The target is a PASTA domain-containing protein from Streptomyces seoulensis.

Target sequence: MDLIGGNAGRAVEQLGPGTEVTLKDVSGKGRSVGDPVEWKVCETRPGPNRQITGYPVVLGVVRVAESCG

Starting nanobody, numbered sequentially along the chain: QVQLQESGGGLVQPGGSLRLSCAASGLSISTYPMGWFRQAPGKEREFVAMIGGVTDYTDYADSVKGRFTISRDNGKNTVYLQMDSLKPEDTAVYYCAAARYPGILGTDEDDYASWGQGTQVTVSS

Here is the predicted structure of the unmutated complex.
């Protein structure tokens, strides 16, 4: 499952209730994430295209209007 | 409607112990991660401990690691905070909180949407 570039709210929904995650602002601005639907996924731990088996899963996010890079 | 009710607070001597309870209704603690926060007079509310909903993942503030233990009883829909080796700096109002979203673990206030009224813990000789 590749979550990169997608909405973080959708990413949490796609991972399902059996997978608990943390959301981290990776913009460097040190913000609290709050509502996942306002954010998009820039990185995952474990990385993209790998089976999500780590615990906890970490999603690196920026706001939906921002660039990942 | 979500309701969280804390109990178990009180006055205790340094080195003593207390167990806080948080009875939840209107949500399932087996689905929503839960946390404890505290606020001393004149200070910002700070994270103390959290436990996952569907997992038993836990996290603690550095200041309480090794002394506090969060746990839950899903049958009673109740979260506990066992506080041992209490110090005067642990004096605060303790709040139980439920995560804003199921499946999202967090140590920030913004990760939590439902809050109890708080229970006072005073550690004093």
């Amino acid at each position: 499952m590749d979550l990169i570039g997608g909405n973080a709210g959708r990413a949490v929904e796609q991972l399902g209730p059996g997978t608990e995650v943390t959301l981290k602002d990776v913009s460097g601005k040190g913000r609290s994430v709050g509502d996942p639907v306002e954010w998009k996924v820039c990185e995952t731990r474990p990385g993209p295209n790998r089976q999500i088996t780590g615990y906890p899963v970490v999603l690196g996010v920026v706001r939906v209007a921002e660039s990942c890079g | 409607q979500v309701q969280l009710q804390e109990s178990g607070g009180g006055l205790v001597q340094p080195g003593g112990s207390l167990r806080l309870s948080c009875a939840a209704s209107g949500l399932s603690i087996s689905t929503y991660p839960m946390g404890w926060f505290r606020q001393a007079p004149g200070k910002e509310r700070e994270f103390v401990a959290m436990i996952g909903g569907v997992t038993d993942y836990t996290d603690y503030a550095d200041s309480v690691k090794g002394r506090f233990t969060i746990s839950r009883d899903n049958g009673k829909n109740t979260v506990y905070l066992q506080m041992d080796s209490l110090k005067p700096e642990d004096t605060a109002v303790y709040y139980c909180a439920a995560a804003r979203y199921p499946g999202i673990l967090g140590t920030d206030e913004d990760d939590y949407a439902s809050w109890g009224q708080g229970t006072q813990v005073t550690v004093s000789s």

Every structure and outcome here reflects how a computational model sees the interface, and none comes from an experiment.

## Candidate 1: V54R+G103R

In the binder's CDR2, Val54 rests against target Gly18 and Glu20 and forms a backbone hydrogen bond with Glu20. In CDR3, Gly103 pairs backbone to backbone with target Val21. I'd call V54R+G103R a predicted winner over the starting design, and it becomes the current lead.

Both backbone bonds survive. Arg54 adds a hydrogen bond to the backbone of target Pro17, while Arg103 bonds to the backbones of Val12, Gly16 and Thr19 and lies against Val12, Pro17 and Glu20. Arginine's long reach and hydrogen-bond donors probably suit these exposed carbonyls, though the credit cannot be divided between the substitutions.

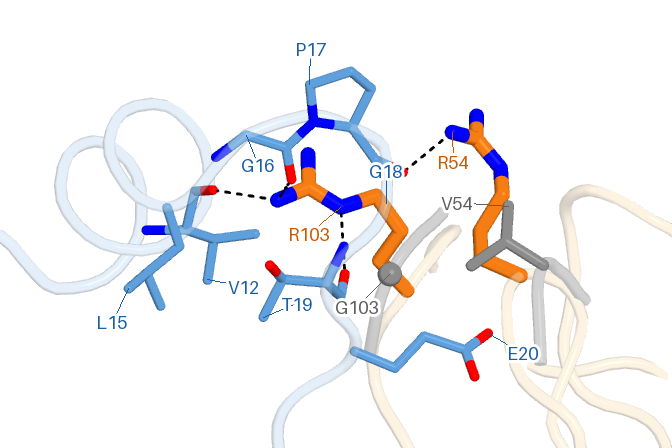
V54R and G103R near Val12, Gly16, Pro17, Thr19 and Glu20, with old side chains in gray, new ones in orange and target residues in blue. The close-ups each come from a single predicted structure, whose polar contacts are dashed; some don't hold up in repeat predictions, and the text doesn't count them.

## Candidate 2: Y101F

Tyr101 in CDR3 touches target Gly34, Asp35 and Pro36. Predicted binding after Y101F is about unchanged, so the current lead stays.

Phe101 loses Gly34 but still covers Asp35 and Pro36. The ring seems to matter more than the hydroxyl.

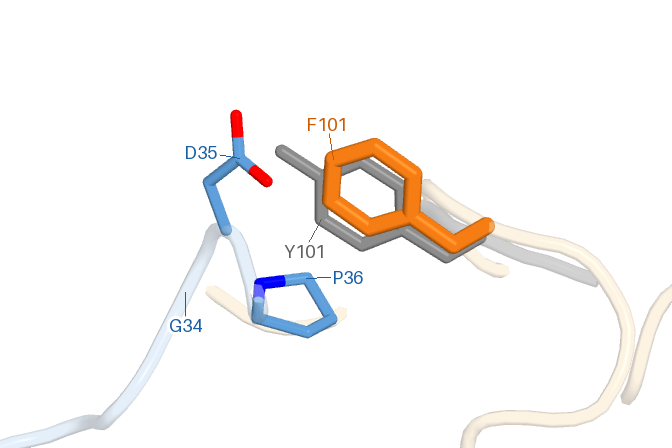
Y101F beside target Gly34, Asp35 and Pro36.

## Candidate 3: I104Y

Ile104 in CDR3 sits against a hydrophobic patch formed by target Val12, Leu23 and Pro36. For the I104Y variant, the computed affinity declines, and the substitution is dropped.

Tyr104 keeps those neighbors and adds Val21, so lost contacts do not explain the result. A large ring with a polar tip may fit this patch less comfortably than a compact aliphatic side chain.

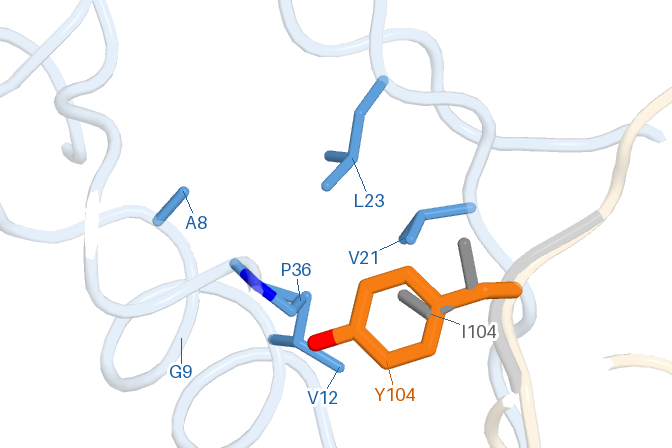
I104Y among target Val12, Val21, Leu23 and Pro36.

## Candidate 4: Y57R+L105F

Tyr57 in CDR2 leans on target Pro56. Leu105 in CDR3 touches Glu20, Val21 and Pro56 and pairs with the Val21 backbone. Checked in silico, Y57R+L105F looks like a major downgrade, and the current lead stands.

The model cannot place this binder reliably, so there are no new contacts to read. Both substitutions alter residues that meet target Pro56, but either could be responsible.

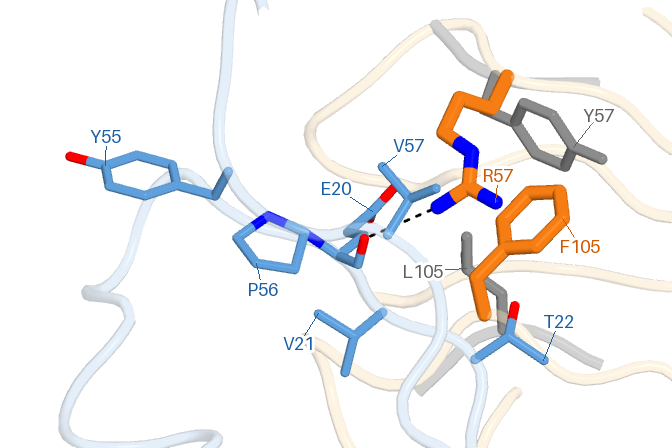
Y57R and L105F near target Glu20, Val21, Thr22 and Pro56.

## Candidate 5: P33H+R103N

Pro33 in CDR1 only grazes target Glu20, whereas Arg103 bonds to the backbones of Val12, Gly16, Thr19 and Val21. Given P33H+R103N, the model would expect greatly diminished binding, and neither substitution is kept.

No trustworthy complex emerges. Asparagine is probably too short to span arginine's partners, and replacing proline could also reshape CDR1.

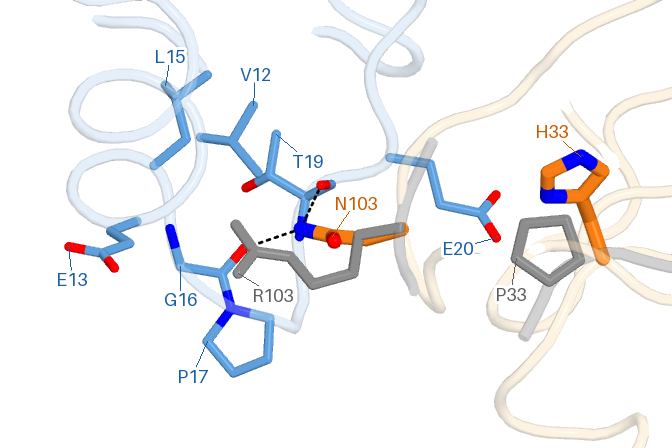
P33H and R103N with target Val12, Gly16, Pro17, Thr19 and Glu20.

## Candidate 6: T55P+L105A

Thr55 in CDR2 hydrogen-bonds to target Glu20 through both backbone and side chain, and touches the target's Tyr55. Leu105 contacts Glu20, Val21 and Pro56. Compared with the current lead, the binder carrying T55P+L105A shows a large predicted loss of affinity and is set aside.

Its position on the target is uncertain. Proline may distort CDR2, and alanine removes most of leucine's hydrophobic surface, but this pair cannot tell us which matters more.

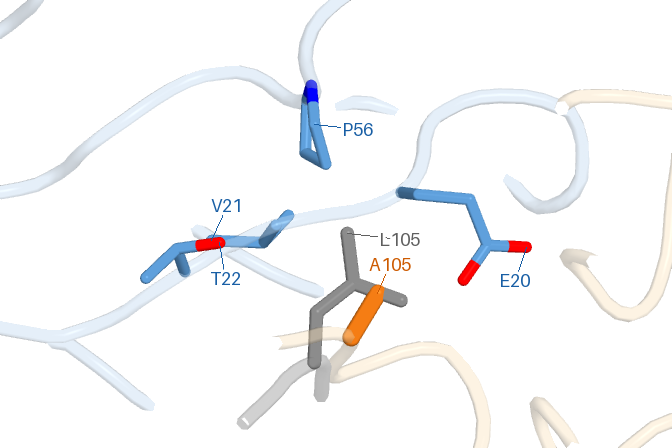
L105A facing target Glu20, Val21, Thr22 and Pro56.

## Candidate 7: Y101F+D111Q

Tyr101 lies over target Gly34, Asp35 and Pro36, while Asp111, also in CDR3, just brushes Val33. I'd call Y101F+D111Q a winner for modelled binding, and both substitutions enter the current lead.

Phe101 again covers Asp35 and Pro36, and Gln111 makes a hydrogen bond to the Val33 backbone. Because Y101F alone was neutral, the gain probably comes from glutamine, which is longer than aspartate and can donate a hydrogen bond to a carbonyl.

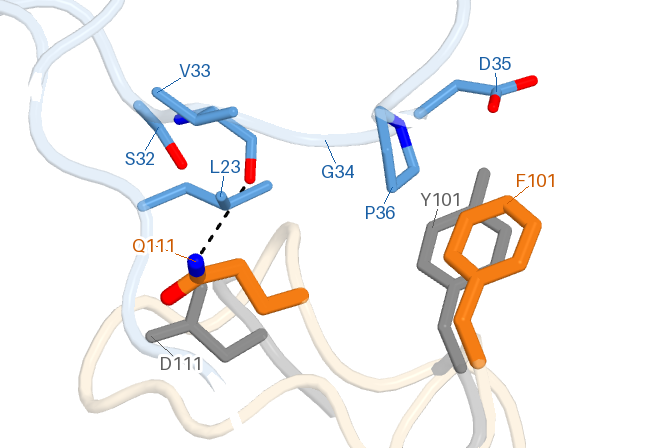
Y101F and D111Q along target Val33, Gly34, Asp35 and Pro36.

## Candidate 8: R103Q+I104R

Arg103 bonds to the backbones of target Val12, Gly16 and Val21, and Ile104 fills the patch of Val12, Leu23 and Pro36. Predicted binding after R103Q+I104R is sharply reduced, so the pair is discarded.

Gln103 bonds to Gly16, Thr19 and Val21 but no longer reaches Val12. Arg104 keeps Leu23 and bonds to the backbones of Val33 and Gly34, leaving Val12 and Pro36. The new polar bonds apparently cannot make up for uncovering hydrophobic surface.

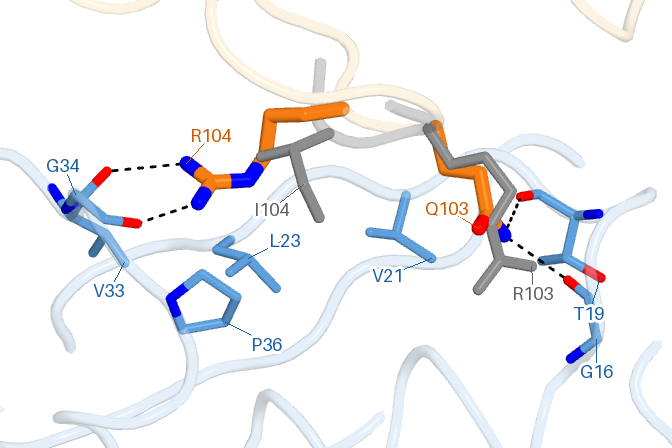
R103Q and I104R with target Gly16, Thr19, Leu23, Val33 and Gly34.

## Candidate 9: R54N+L105F

Arg54 hydrogen-bonds to target Pro17 and Glu20, and Leu105 nestles against Glu20, Val21 and Pro56. For the R54N+L105F variant, the expected affinity declines, and the current lead is retained.

Asn54 reproduces arginine's contacts. Phe105 keeps leucine's and adds both contact and a backbone hydrogen bond with Thr22. The contacts therefore leave the decline unexplained, although lost positive charge near Glu20 or a crowded ring could contribute.

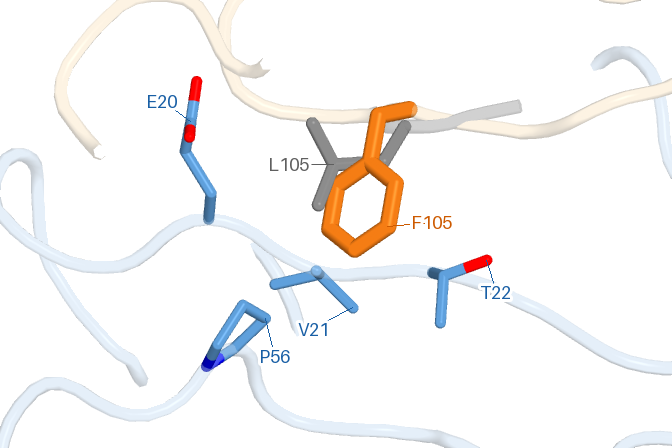
L105F against target Glu20, Val21, Thr22 and Pro56.

## Candidate 10: D110E

In the current lead, Asp110 in CDR3 makes only marginal contact with target Ser32. Checked in silico, D110E looks like an upgrade, and it is carried forward.

Glu110 settles against Ser32 and Gly34. The charge is the same, so the likely benefit is the extra methylene, which lets the side chain reach this target loop.

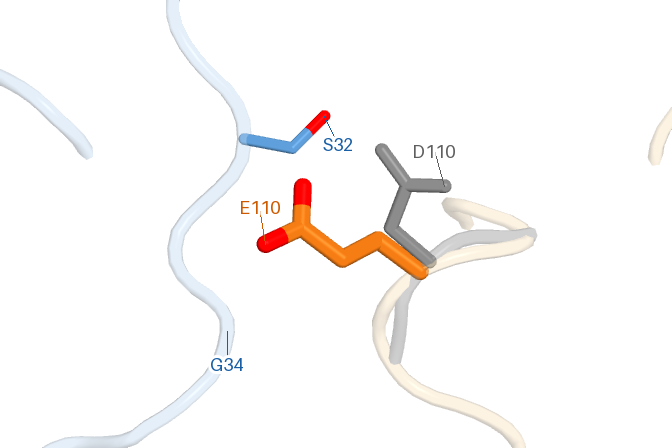
D110E next to target Ser32 and Gly34.

## Candidate 11: L105G

Leu105 combines a backbone pairing to target Val21 with contacts to Glu20, Val21 and Pro56. Given L105G, the model would expect severely diminished binding, so leucine stays.

The binder no longer takes up a dependable position. Here a single substitution shows that position 105 matters. Glycine can still make backbone bonds, so the likely costs are lost hydrophobic contact and a floppier loop.

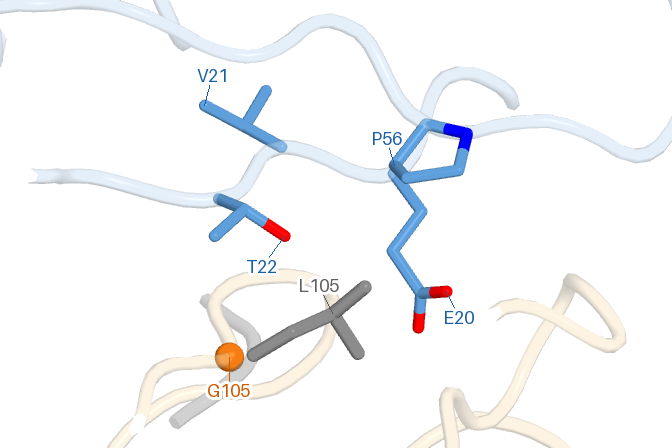
L105G opposite target Glu20, Val21, Thr22 and Pro56.

## Candidate 12: D56E

Asp56 in CDR2 has no consistent contact with the target. Relative to the current lead, the binder carrying D56E shows essentially no change in predicted affinity, and the substitution is not adopted.

Glu56 finds no stable partner either. Lengthening an acidic side chain, useful at position 110, seems to achieve little when no surface is within reach.

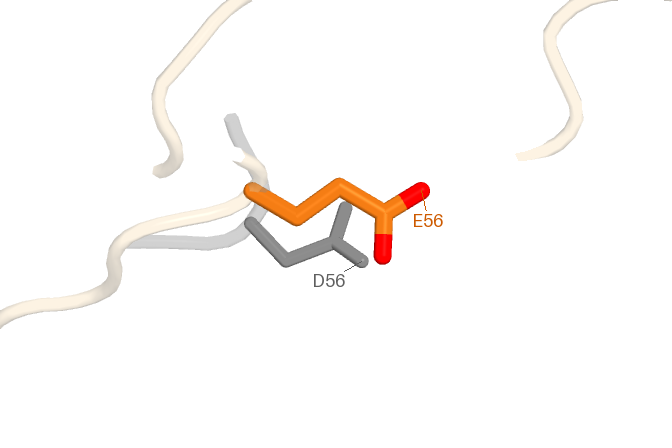
D56E, with no target residue close enough to be drawn.

## Candidate 13: G53K

Gly53 in CDR2 makes a backbone hydrogen bond to target Glu20. I'd call G53K a predicted loser for binding, and glycine remains.

Lys53 keeps that bond but forms no salt bridge with Glu20. Meanwhile binder Arg54 loses its bond to Pro17, and both Arg54 and Thr55 stop nestling against Glu20. The long side chain probably pushes its neighbors out of place.

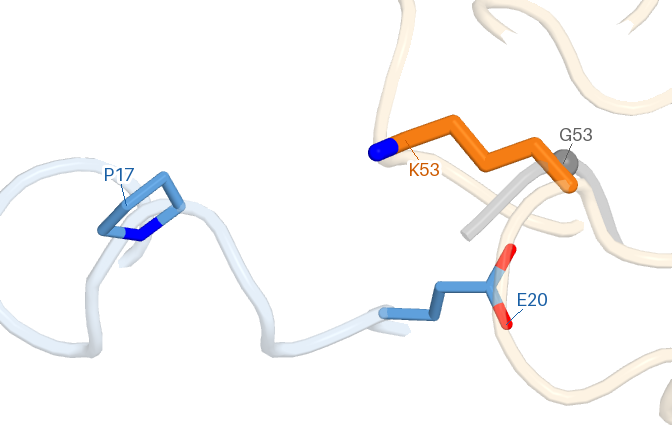
G53K near target Pro17 and Glu20.

## Candidate 14: L105F+E110R

Leu105 meets target Glu20, Val21 and Pro56, and Glu110 meets Ser32 and Gly34. Modelled binding after L105F+E110R is much reduced, leaving the current lead in place.

Phe105 again adds Thr22, but Arg110 touches only Ser32, and binder Ile104 loses target Leu23. CDR3 may be shifting off its hydrophobic patch. Every candidate with L105F has fared worse, though always alongside another substitution, so its own effect remains uncertain.

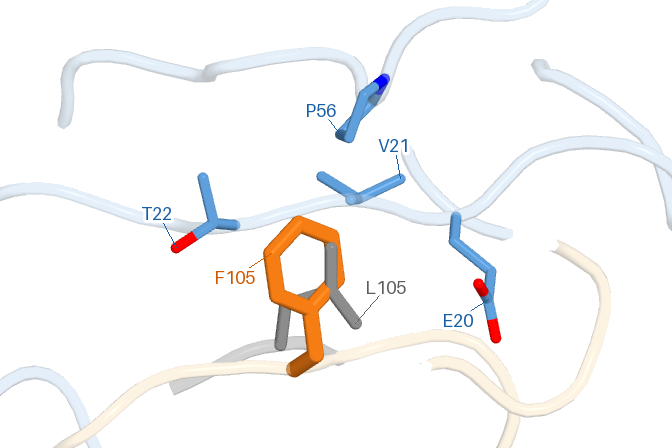
L105F beside target Glu20, Val21, Thr22 and Pro56.

## Candidate 15: Y57W+D108R

Binder Tyr57 rests on the target's Tyr55 and Pro56, and Asp108 in CDR3 hydrogen-bonds to target Ser32. For the Y57W+D108R variant, the computed affinity falls, and neither substitution is taken up.

Trp57 touches only Pro56. Arg108 stays beside Ser32 without the hydrogen bond, and binder Gln111 loses its bond to Val33. A loosened hold on this target loop is a plausible cause, although tryptophan may share the blame.

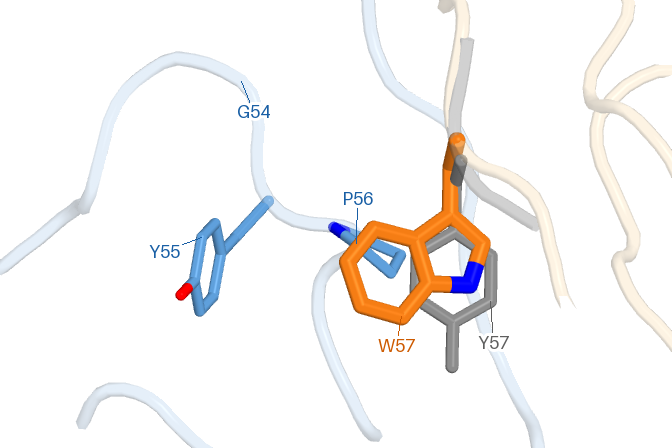
Y57W near target Gly54, Tyr55 and Pro56.

## Candidate 16: G53S+Y57N

Gly53 bonds to target Glu20 through its backbone, while Tyr57 touches the target's Tyr55 and Pro56. Checked in silico, G53S+Y57N looks like a wash, so the current lead is unchanged.

Ser53 adds a side-chain hydrogen bond to Glu20, and Asn57 keeps only Pro56. Binder Arg103 trades its Thr19 bond for one to the Pro17 backbone, and both it and Thr55 lie less closely against Glu20. Gains and losses may cancel. Position 53 appears to have room for serine, and a ring at 57 is not essential in this pairing.

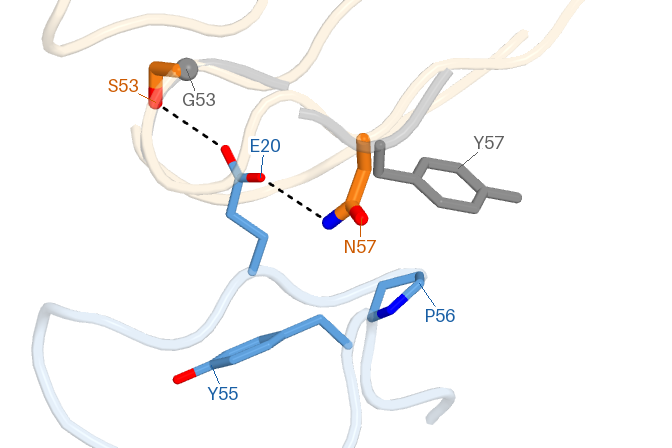
G53S and Y57N with target Glu20, Tyr55 and Pro56.

## Candidate 17: T55Y

Binder Thr55 lies against target Glu20 and hydrogen-bonds to it through backbone and side chain. Given T55Y, the model would expect improved binding, and this becomes the current lead.

The binder's new Tyr55 gives up Glu20, bonds to the backbone of target Gly18 and lies across target Thr53 and Gly54. Binder Arg54 shifts toward Gly18 and loses its Pro17 bond, and Arg103 loses its Thr19 bond in this comparison. The ring probably covers enough new surface to outweigh those losses, since glycine leaves the target backbone open to a flat side chain.

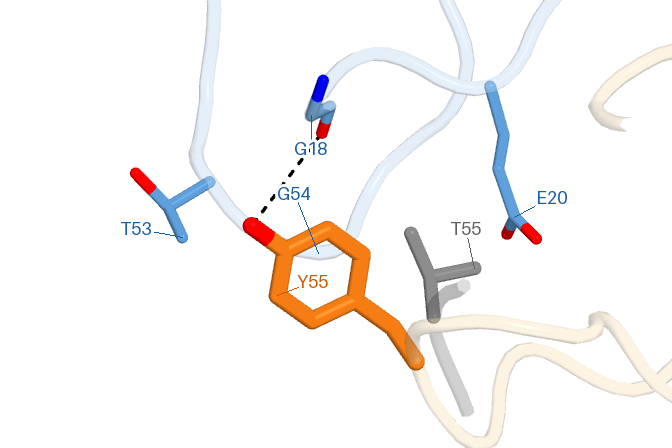
T55Y among target Gly18, Glu20, Thr53 and Gly54.

## Candidate 18: F101N

Phe101 covers target Asp35 and Pro36. Against the current lead, the binder carrying F101N shows a steep predicted loss of affinity, so phenylalanine is kept.

Asn101 makes no lasting contact, and binder Glu110 loses target Gly34. With tyrosine and phenylalanine behaving alike, this suggests that position 101 needs a ring against Pro36, which may also steady the rest of CDR3.

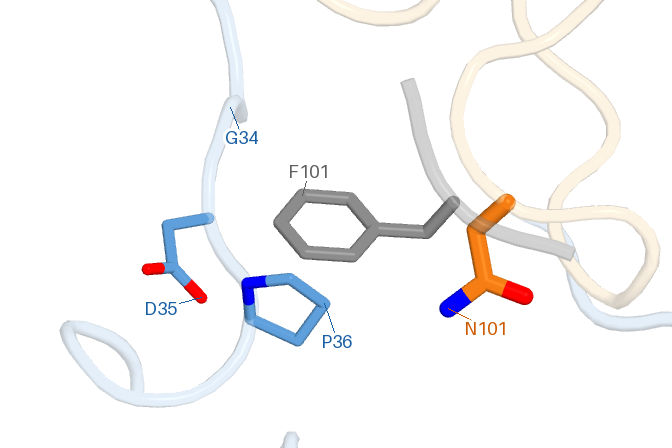
F101N facing target Gly34, Asp35 and Pro36.

## What the target wants from a binder

The best design is candidate 17, which carries V54R+T55Y+Y101F+G103R+D110E+D111Q. It is predicted to bind far better than the starting nanobody, and the model is confident of its interface.

Final sequence: QVQLQESGGGLVQPGGSLRLSCAASGLSISTYPMGWFRQAPGKEREFVAMIGGRYDYTDYADSVKGRFTISRDNGKNTVYLQMDSLKPEDTAVYYCAAARFPRILGTDEEQYASWGQGTQVTVSS

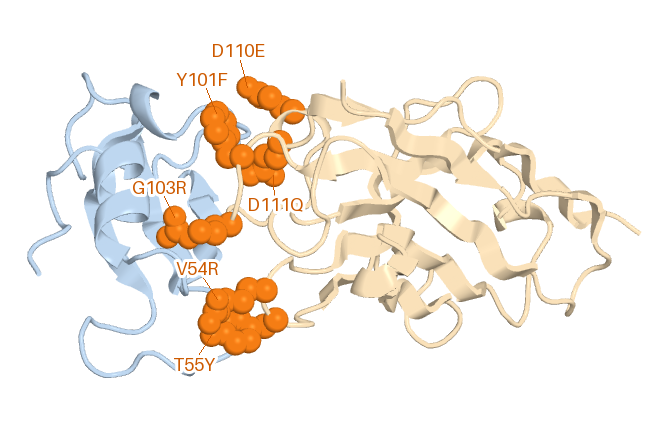
The final complex, with the target in pale blue, the binder in pale orange and side chains that differ from the start as orange spheres.

The predictions favor a binder that grips the target's strand at Glu20 and Val21 through backbone hydrogen bonds from positions 53, 54, 103 and 105. Around that anchor, CDR3 does best with an aromatic ring at 101 against Asp35 and Pro36, isoleucine at 104 against Leu23 and Pro36, and leucine at 105 against Glu20 and Pro56. Arginine at 103 reaches the backbone of Val12, Gly16 and Thr19, while Asp108, Glu110 and Gln111 hold the target loop from Ser32 to Gly34.

In CDR2, the predictions favor a small residue at 53 and tyrosine at 55, facing target Gly18, Thr53 and Gly54. The best design also has arginine at 54 and tyrosine at 57, though neither was tested alone, and position 56 contributes no steady contact.

The clearest substitutions to avoid are lysine at 53, asparagine at 101, tyrosine at 104 and glycine at 105. Proline at 55, shorter residues at 103, alanine or phenylalanine at 105, and arginine at 57, 104, 108 or 110 are also suspect, but each was seen only in combination. Extra contacts alone do not ensure better predicted binding: the model favors side chains that reach nearby surface while leaving the hydrophobic contacts of CDR3 in place.